Reading a nanobody interface with an MpsC domain, substitution by substitution

Our target is an MpsC domain-containing protein of the Na+-translocating membrane potential-generating system from Peptococcaceae, and our binder is a 123-residue nanobody. Every structure and every effect on binding here comes from computer prediction, not from measurement.

The target sequence: MSSRKERTAGDDYLGDVKQEIIRCYNQVNQRIFNIGTKWVKVELSDHYIFVIAKHRRVAGNAIVDQKLPILSRMVDVVLLDEFKESLNIELSRQLNLDIETVLKDYDPLTELAGTLIVLNKPL

The starting nanobody: QVQLVESGGGLVQAGGSLRLSCAASGAISSLNAMTWFRQAPGKEREFVAAVHFLGNKTTYLPSVKGRFTISRDNAKNTVYLQMSSLKPEDTAVYYCGGSTQILVERAEDYDYWGQGTQVTVSS

This is the structural model for those sequences.
Amino acid sequence: MSSRKERTAGDDYLGDVKQEIIRCYNQVNQRIFNIGTKWVKVELSDHYIFVIAKHRRVAGNAIVDQKLPILSRMVDVVLLDEFKESLNIELSRQLNLDIETVLKDYDPLTELAGTLIVLNKPL
Amino acid sequence: QVQLVESGGGLVQAGGSLRLSCAASGAISSLNAMTWFRQAPGKEREFVAAVHFLGNKTTYLPSVKGRFTISRDNAKNTVYLQMSSLKPEDTAVYYCGGSTQILVERAEDYDYWGQGTQVTVSS
């Protein structure tokens, strides 16, 4: 990443910005998935915010997962899309950000979620 | 567009006090930080103080910390620099800057600048 150059007003403020991002993430995660996170880490770049979080998989109905796996995947997609949209709104409002897109994926084997927030202008 | 107008400069004796004002108008909802820089004749522009709107966090040039206070009046869209215990080396043109970026450190990170106000500290 070419944006490793120092771009902050100081370590204290960088931490405050990261904590606000974490707060927004946890609020949306709780609202959409009704689960807490074990931890959340944030990395900042000029045009990017990376959020790595660890949390349990959203519980599904085991019978539906087994008998109707396509329906289960469609539900997962809907929830993921809702999360990305809600996070975009929350971050834009709380941090006055101009967000181009939010990309997100979850690996249930490691319980890791990755979120990339791409900005229209530098953070 | 954002317009910034400084006021409150003048001539003061060493040990005295002044309060600078910077009124912001226009598309001010896009601002995430405001700052004061100063420039003495023959010198480079020097950071003095900044307020970052997220968390209302303030930062200062070490040589003015404890003597200068930056503050923000959200209702008036105005930032103040209260200067006390003034010294002849504080003599400079003081410039107000505004930025849409959250993480700002250098003069180049500020998108908008006022015309400047002269502060002269006599011994």

Residues are numbered sequentially along each chain, not by an antibody scheme. In CDR1, the binder's Ser29 and Asn32 hydrogen-bond to target Asn96. In CDR2, His52, Leu54 and Lys57 gather around target Tyr13, with Leu54 also reaching Val17, Glu20 and Leu95, and Lys57 forming a salt bridge to Asp12. In CDR3, Ile102 and Leu103 lie against a hydrophobic patch that includes target Leu123, while Glu105 rests on target Thr8.

Each mutant is made from, and compared with, the best design so far, which we call the working design. Substitutions are always in the binder.

Take Glu105, in CDR3 against target Thr8. How would you sum up the effect of Glu105Ser? Result: predicted binding is essentially unaltered. Serine only grazes target Arg7 and Thr8, while binder Arg106 picks up target Lys5. The long acidic side chain appears dispensable, and we keep the starting design.

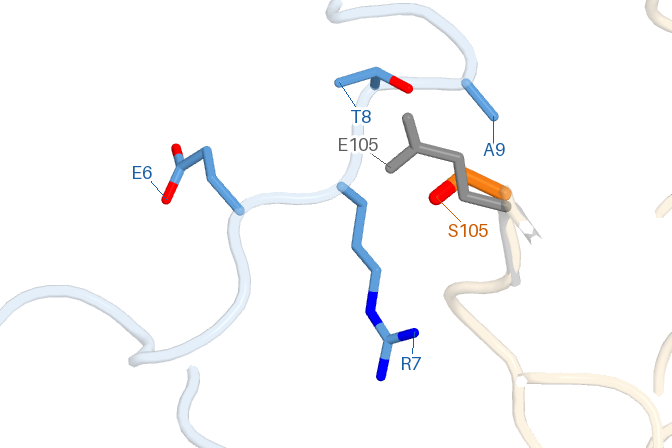
Glu105Ser near target Glu6, Arg7, Thr8 and Ala9, with the old side chain gray, the new one orange and target residues blue. In every panel, a dashed line is a polar contact in that particular model; the description keeps to bonds found in a majority of the models.

Leu103, in CDR3, contacts target Tyr13, Leu14 and Leu123, and hydrogen-bonds to Leu123 backbone to backbone. Would Leu103Trp make a stronger or weaker binder? Result: far weaker, by prediction. The mutant has no reliable placement on the target. A broad, rigid indole may simply not fit where leucine does.

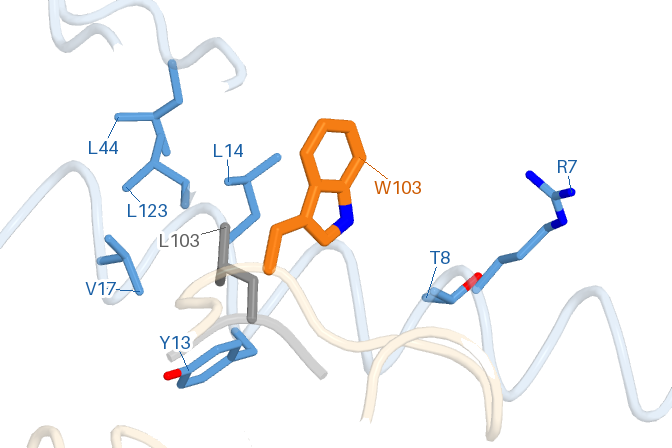
Leu103Trp beside target Tyr13, Leu14, Val17 and Leu123.

Return to Glu105 and its contact with target Thr8. What is Glu105Asp likely to do? Result: next to nothing, in the prediction. Aspartate forms a salt bridge with target Arg7 and hydrogen bonds with Thr8 and Ala9, and binder Phe47, His52 and Thr59 also engage Thr8. These additions bring no clear gain, perhaps because this end of the target is flexible.

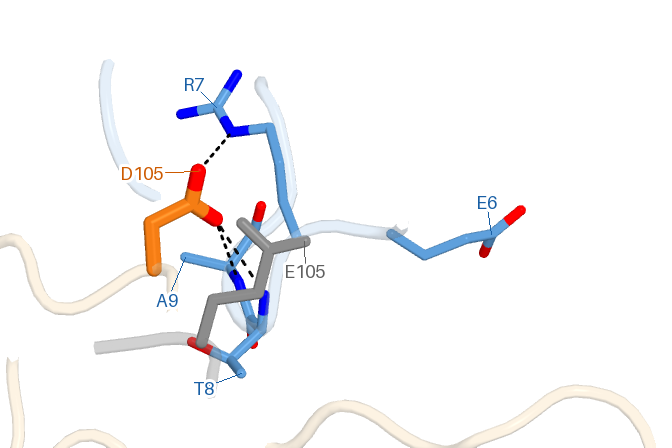
Glu105Asp near target Arg7, Thr8 and Ala9.

Suppose Leu103, nestled among target Tyr13, Leu14 and Leu123, undergoes Leu103Asp. Which way does binding move? Result: sharply downward, the model predicts, with no trustworthy docked arrangement. Aspartate probably gives up the hydrophobic contact and holds its charge too close to the backbone to escape the nonpolar surroundings.

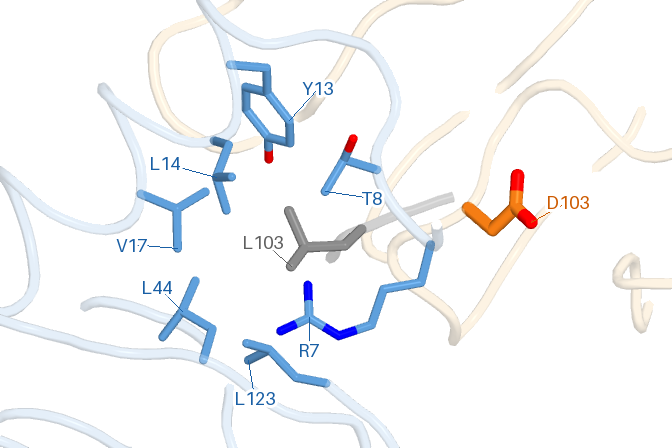
Leu103Asp, laid onto the working design's pose, beside target Tyr13, Leu14 and Leu123.

Ser29, in CDR1, hydrogen-bonds to target Asn96 through its backbone. What would you expect from Ser29Lys? Result: expect roughly unchanged binding. Lysine keeps that bond, which needs no particular side chain, and elsewhere binder Phe47 meets target Thr8.

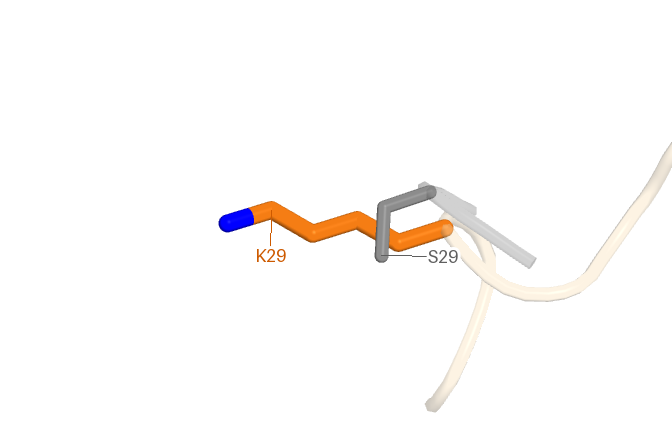
Ser29Lys, with no target residue close enough to be drawn.

Nearby, Asn32 both leans on target Asn96 and hydrogen-bonds to it. What is the consequence of Asn32Pro? Result: greatly reduced binding is predicted, and the complex cannot be modelled with confidence. Proline has no hydrogen-bond donor and restricts the backbone, so it could both break the link and distort CDR1.

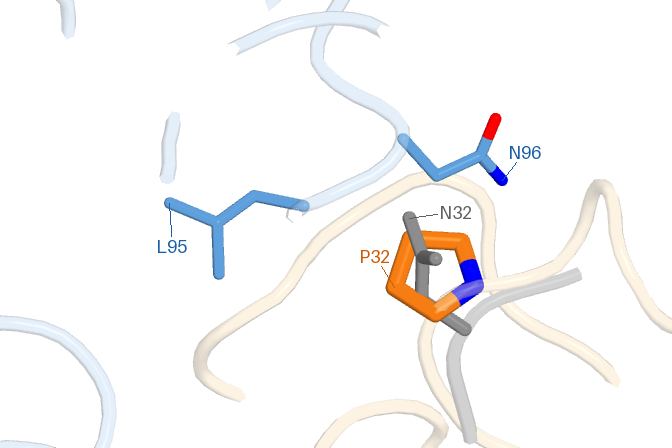
Asn32Pro beside target Leu95 and Asn96.

Leu31, also in CDR1, only brushes target Asn96. With Leu31Thr, is the binder stronger or weaker? Result: neither; predicted binding is comparable. Threonine stays just as peripheral. Binder Phe53 gains target Leu95 and Asn96, and the Leu54 backbone bonds to Tyr13, but Ile102 loses Tyr13 and Leu95, and Leu103 loses Tyr13. The changes may cancel.

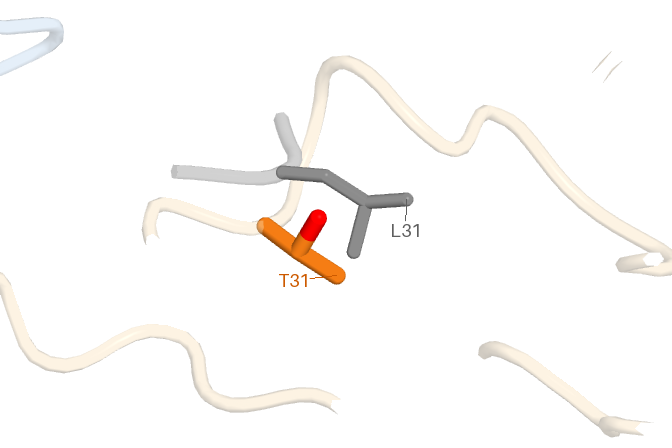
Leu31Thr, with no target residue close enough to be drawn.

Ile102, in CDR3, lies against target Tyr13, Val17, Leu95, Leu97 and Leu123. What is Ile102Asn likely to do? Result: probably little to predicted binding. The nanobody shifts, and asparagine stays against Leu95 and Leu123 while hydrogen-bonding to the Leu95 backbone. Binder Leu54 loses target Val17 and Leu95, and Leu103 loses Tyr13. The new bond may compensate in part, but the contacts do not fully explain this tolerance.

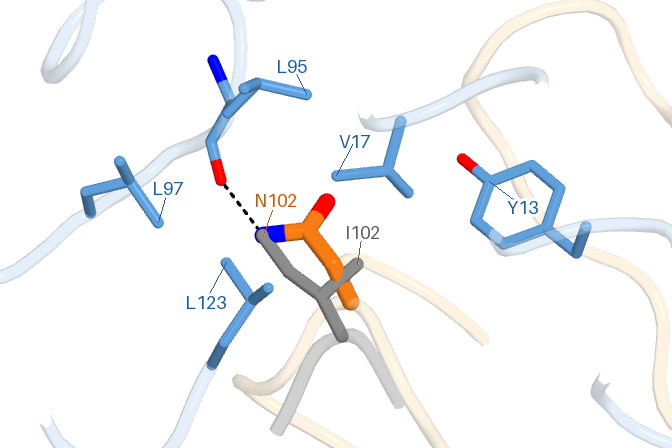
Ile102Asn among target Tyr13, Val17, Leu95, Leu97 and Leu123.

Thr100, in CDR3, makes only glancing contact with target Lys121. If the working design acquires Thr100Trp, where does binding go? Result: downward, by prediction, and the mutant finds no convincing position. A light contact need not mean spare room, and tryptophan may crowd the target or its own loop.

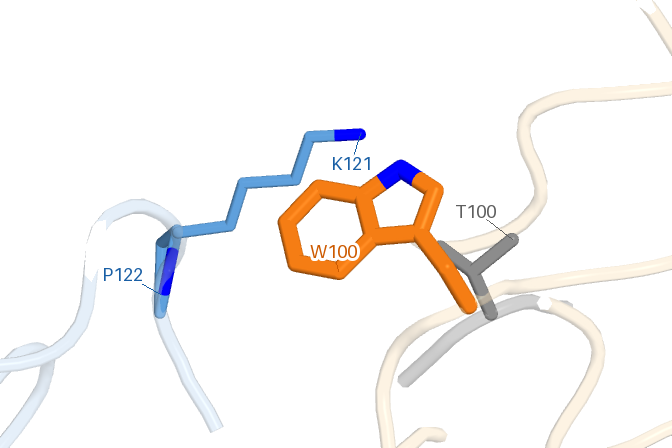
Thr100Trp near target Lys121 and Pro122.

In CDR3, Val104 has no consistent target contact, and Glu105 rests on target Thr8. What would you expect from Val104Tyr together with Glu105His? Result: expect much weaker binding, with no dependable model of the complex. Adjacent rings might disturb the loop next to Leu103, but we cannot say which substitution is responsible.

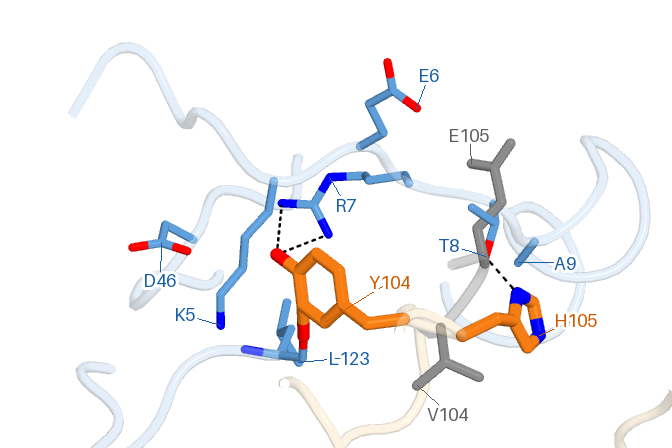
Val104Tyr and Glu105His near target Arg7, Thr8, Asp46 and Leu123.

His52, in CDR2, sits against target Tyr13. How would you sum up His52Trp? Result: predicted binding is reduced, and the nanobody's placement becomes uncertain. A larger ring could offer more surface, but the space beside Tyr13 may be too tight for it.

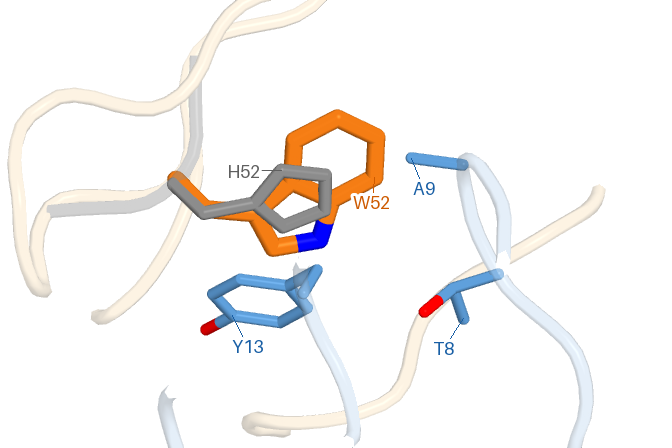
His52Trp near target Thr8, Ala9 and Tyr13.

Consider Thr100 again, just within reach of target Lys121. Is Thr100Ser stronger or weaker? Result: neither, in the prediction. Serine keeps the same faint contact. Set beside tryptophan, this suggests that small size matters more here than threonine's methyl group.

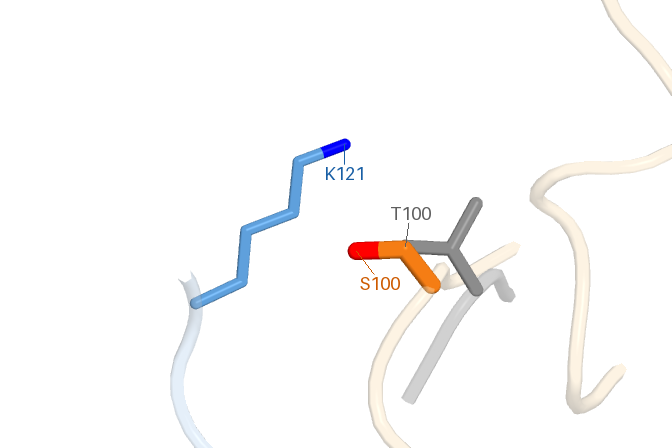
Thr100Ser near target Lys121.

Gly55, in CDR2, has no lasting contact with the target. What is Gly55Asn likely to do? Result: likely enhance binding, the model predicts. Asparagine settles against target Tyr13 and hydrogen-bonds to Asp16. It often tolerates the turn geometries that glycine adopts, so it plausibly adds these contacts without straining the loop. This mutant becomes the working design.

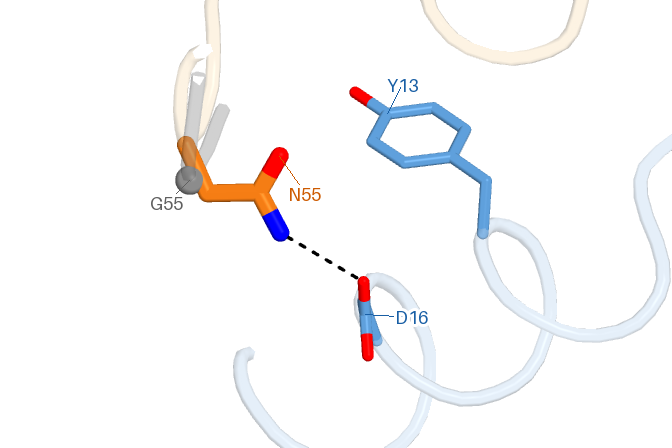
Gly55Asn beside target Tyr13 and Asp16.

Ser29 still bonds to target Asn96 through its backbone. If the new working design acquires Ser29Gly, which way does binding move? Result: probably nowhere; the prediction stays flat. The bond survives without a side chain, just as it did with lysine. We keep serine.

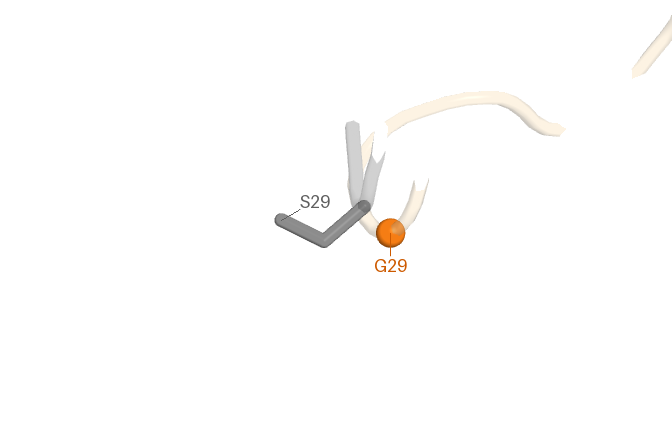
Ser29Gly, with no target residue close enough to be drawn.

In the working design, CDR3's Asp109 forms salt bridges with target Arg4 and Arg7. What would you expect from Asp109Tyr? Result: expect stronger binding. The nanobody shifts, and tyrosine gives up those bridges to lie against target Pro122. Binder Arg106 gains a salt bridge to target Asp46 and a hydrogen bond to the Leu123 backbone, while the packing of Asn32 on Asn96, Leu54 on Val17 and Ile102 on Tyr13 is lost. Aromatic rings pair well with proline, and this grip near the target's C-terminus may be worth more than exposed salt bridges. Tyr109 joins Asn55 in the working design.

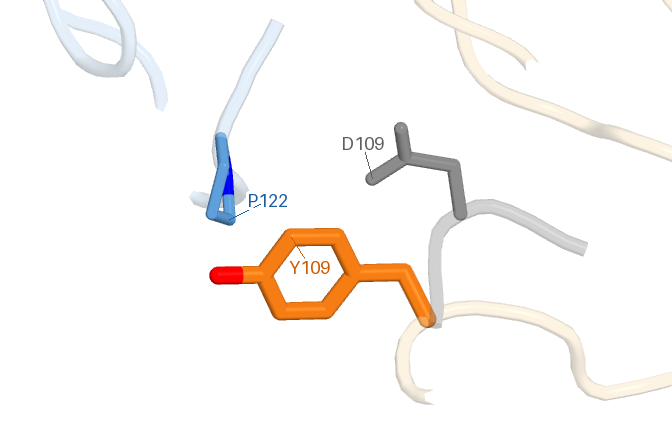
Asp109Tyr near target Pro122, with the old binder laid onto the new pose.

Ser29 now only skims target Asn96, and Thr100 lightly touches Asn96 and Lys121. What is the consequence of Ser29Trp with Thr100Asn? Result: predicted binding is reduced. Trp29 makes a backbone hydrogen bond to Asn96, and Asn100 remains marginal. Binder Ile102 regains target Tyr13, and Asp111 forms a salt bridge with Lys121. The contacts do not explain the decline, and neither substitution can be singled out. We keep neither.

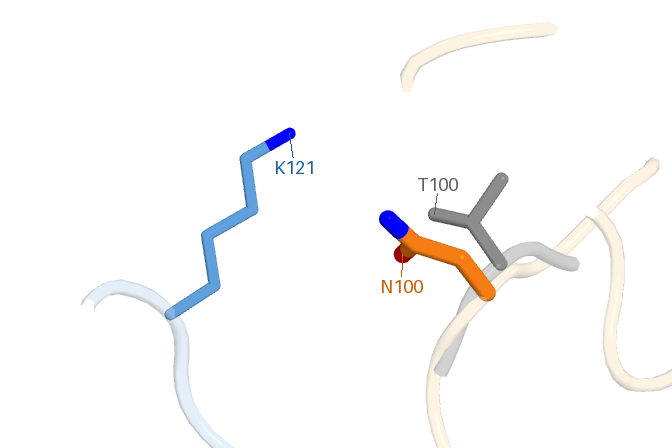
Thr100Asn, one of this mutant's substitutions, near target Lys121.

Lys57, in CDR2, now touches target Tyr13 and forms a salt bridge with Asp16. Leu103 contacts target Leu14 and Leu123 and keeps its backbone bond to Leu123. Would Lys57Arg with Leu103Arg be stronger or weaker? Result: stronger, by prediction. Arg57 retains the salt bridge and spreads across target Asp12, Tyr13 and Asp16. Arg103 preserves leucine's contacts and backbone bond, and binder Ile102 regains Tyr13. Unlike aspartate or tryptophan, arginine has a slim, flexible stem that can probably stand in for leucine while carrying its charge toward water. The credit belongs to the pair, and both are kept.

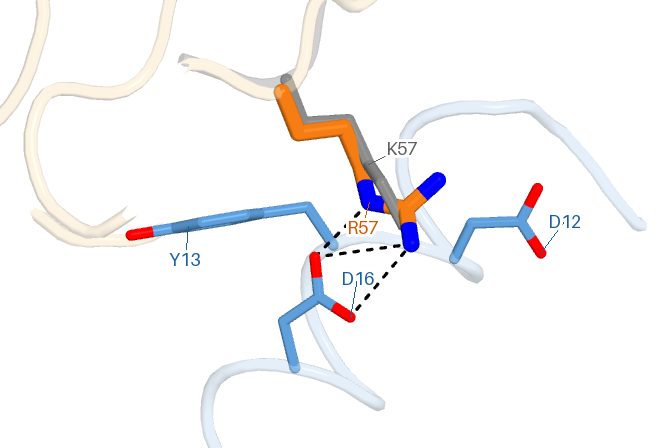
Lys57Arg, one of this mutant's substitutions, beside target Asp12, Tyr13 and Asp16.

The best design overall therefore carries Gly55Asn, Lys57Arg, Leu103Arg and Asp109Tyr. Its interface is modelled with confidence, and it is predicted to bind far better than the starting nanobody.

Its sequence: QVQLVESGGGLVQAGGSLRLSCAASGAISSLNAMTWFRQAPGKEREFVAAVHFLNNRTTYLPSVKGRFTISRDNAKNTVYLQMSSLKPEDTAVYYCGGSTQIRVERAEYYDYWGQGTQVTVSS

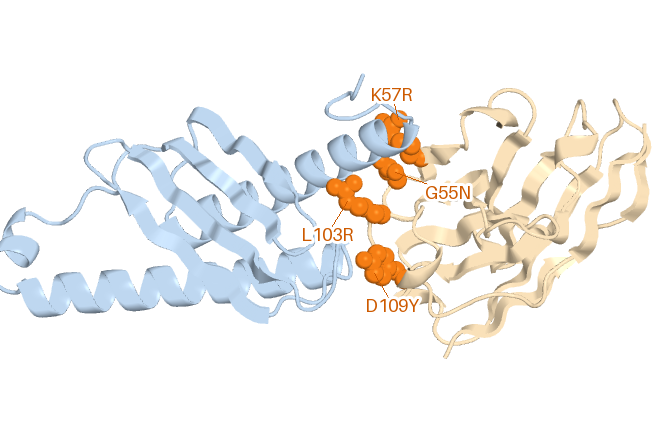
The whole final complex, with the target pale blue, the binder pale orange and the side chains that differ from the start as orange spheres.

So what does this target want from a binder? On the helix bearing target Tyr13, the predictions favor a close fit from binder His52, Leu54 and Ile102, although asparagine is tolerated at 102. They also favor partners for target Asp16: a hydrogen-bonding asparagine at binder position 55 and a long, positive side chain at 57.

At the target's C-terminus, they favor a backbone bond from binder position 103 to Leu123, with a side chain whose nonpolar portion fits against Leu14 and Leu123, as leucine and arginine do. An aromatic ring at 109 covers target Pro122, and binder Arg106 pairs with target Asp46. Binder Thr100 and Gln101 add hydrogen bonds to target Lys121 and the Pro122 backbone, while Asn32 holds CDR1 to target Leu95 and Asn96.

The predictions argue against tryptophan at binder positions 52, 100 and 103, aspartate at 103 and proline at 32, and against the combinations Tyr104 with His105 and Trp29 with Asn100. Single substitutions at 29, 31 and 105 make little predicted difference, even when they add contacts.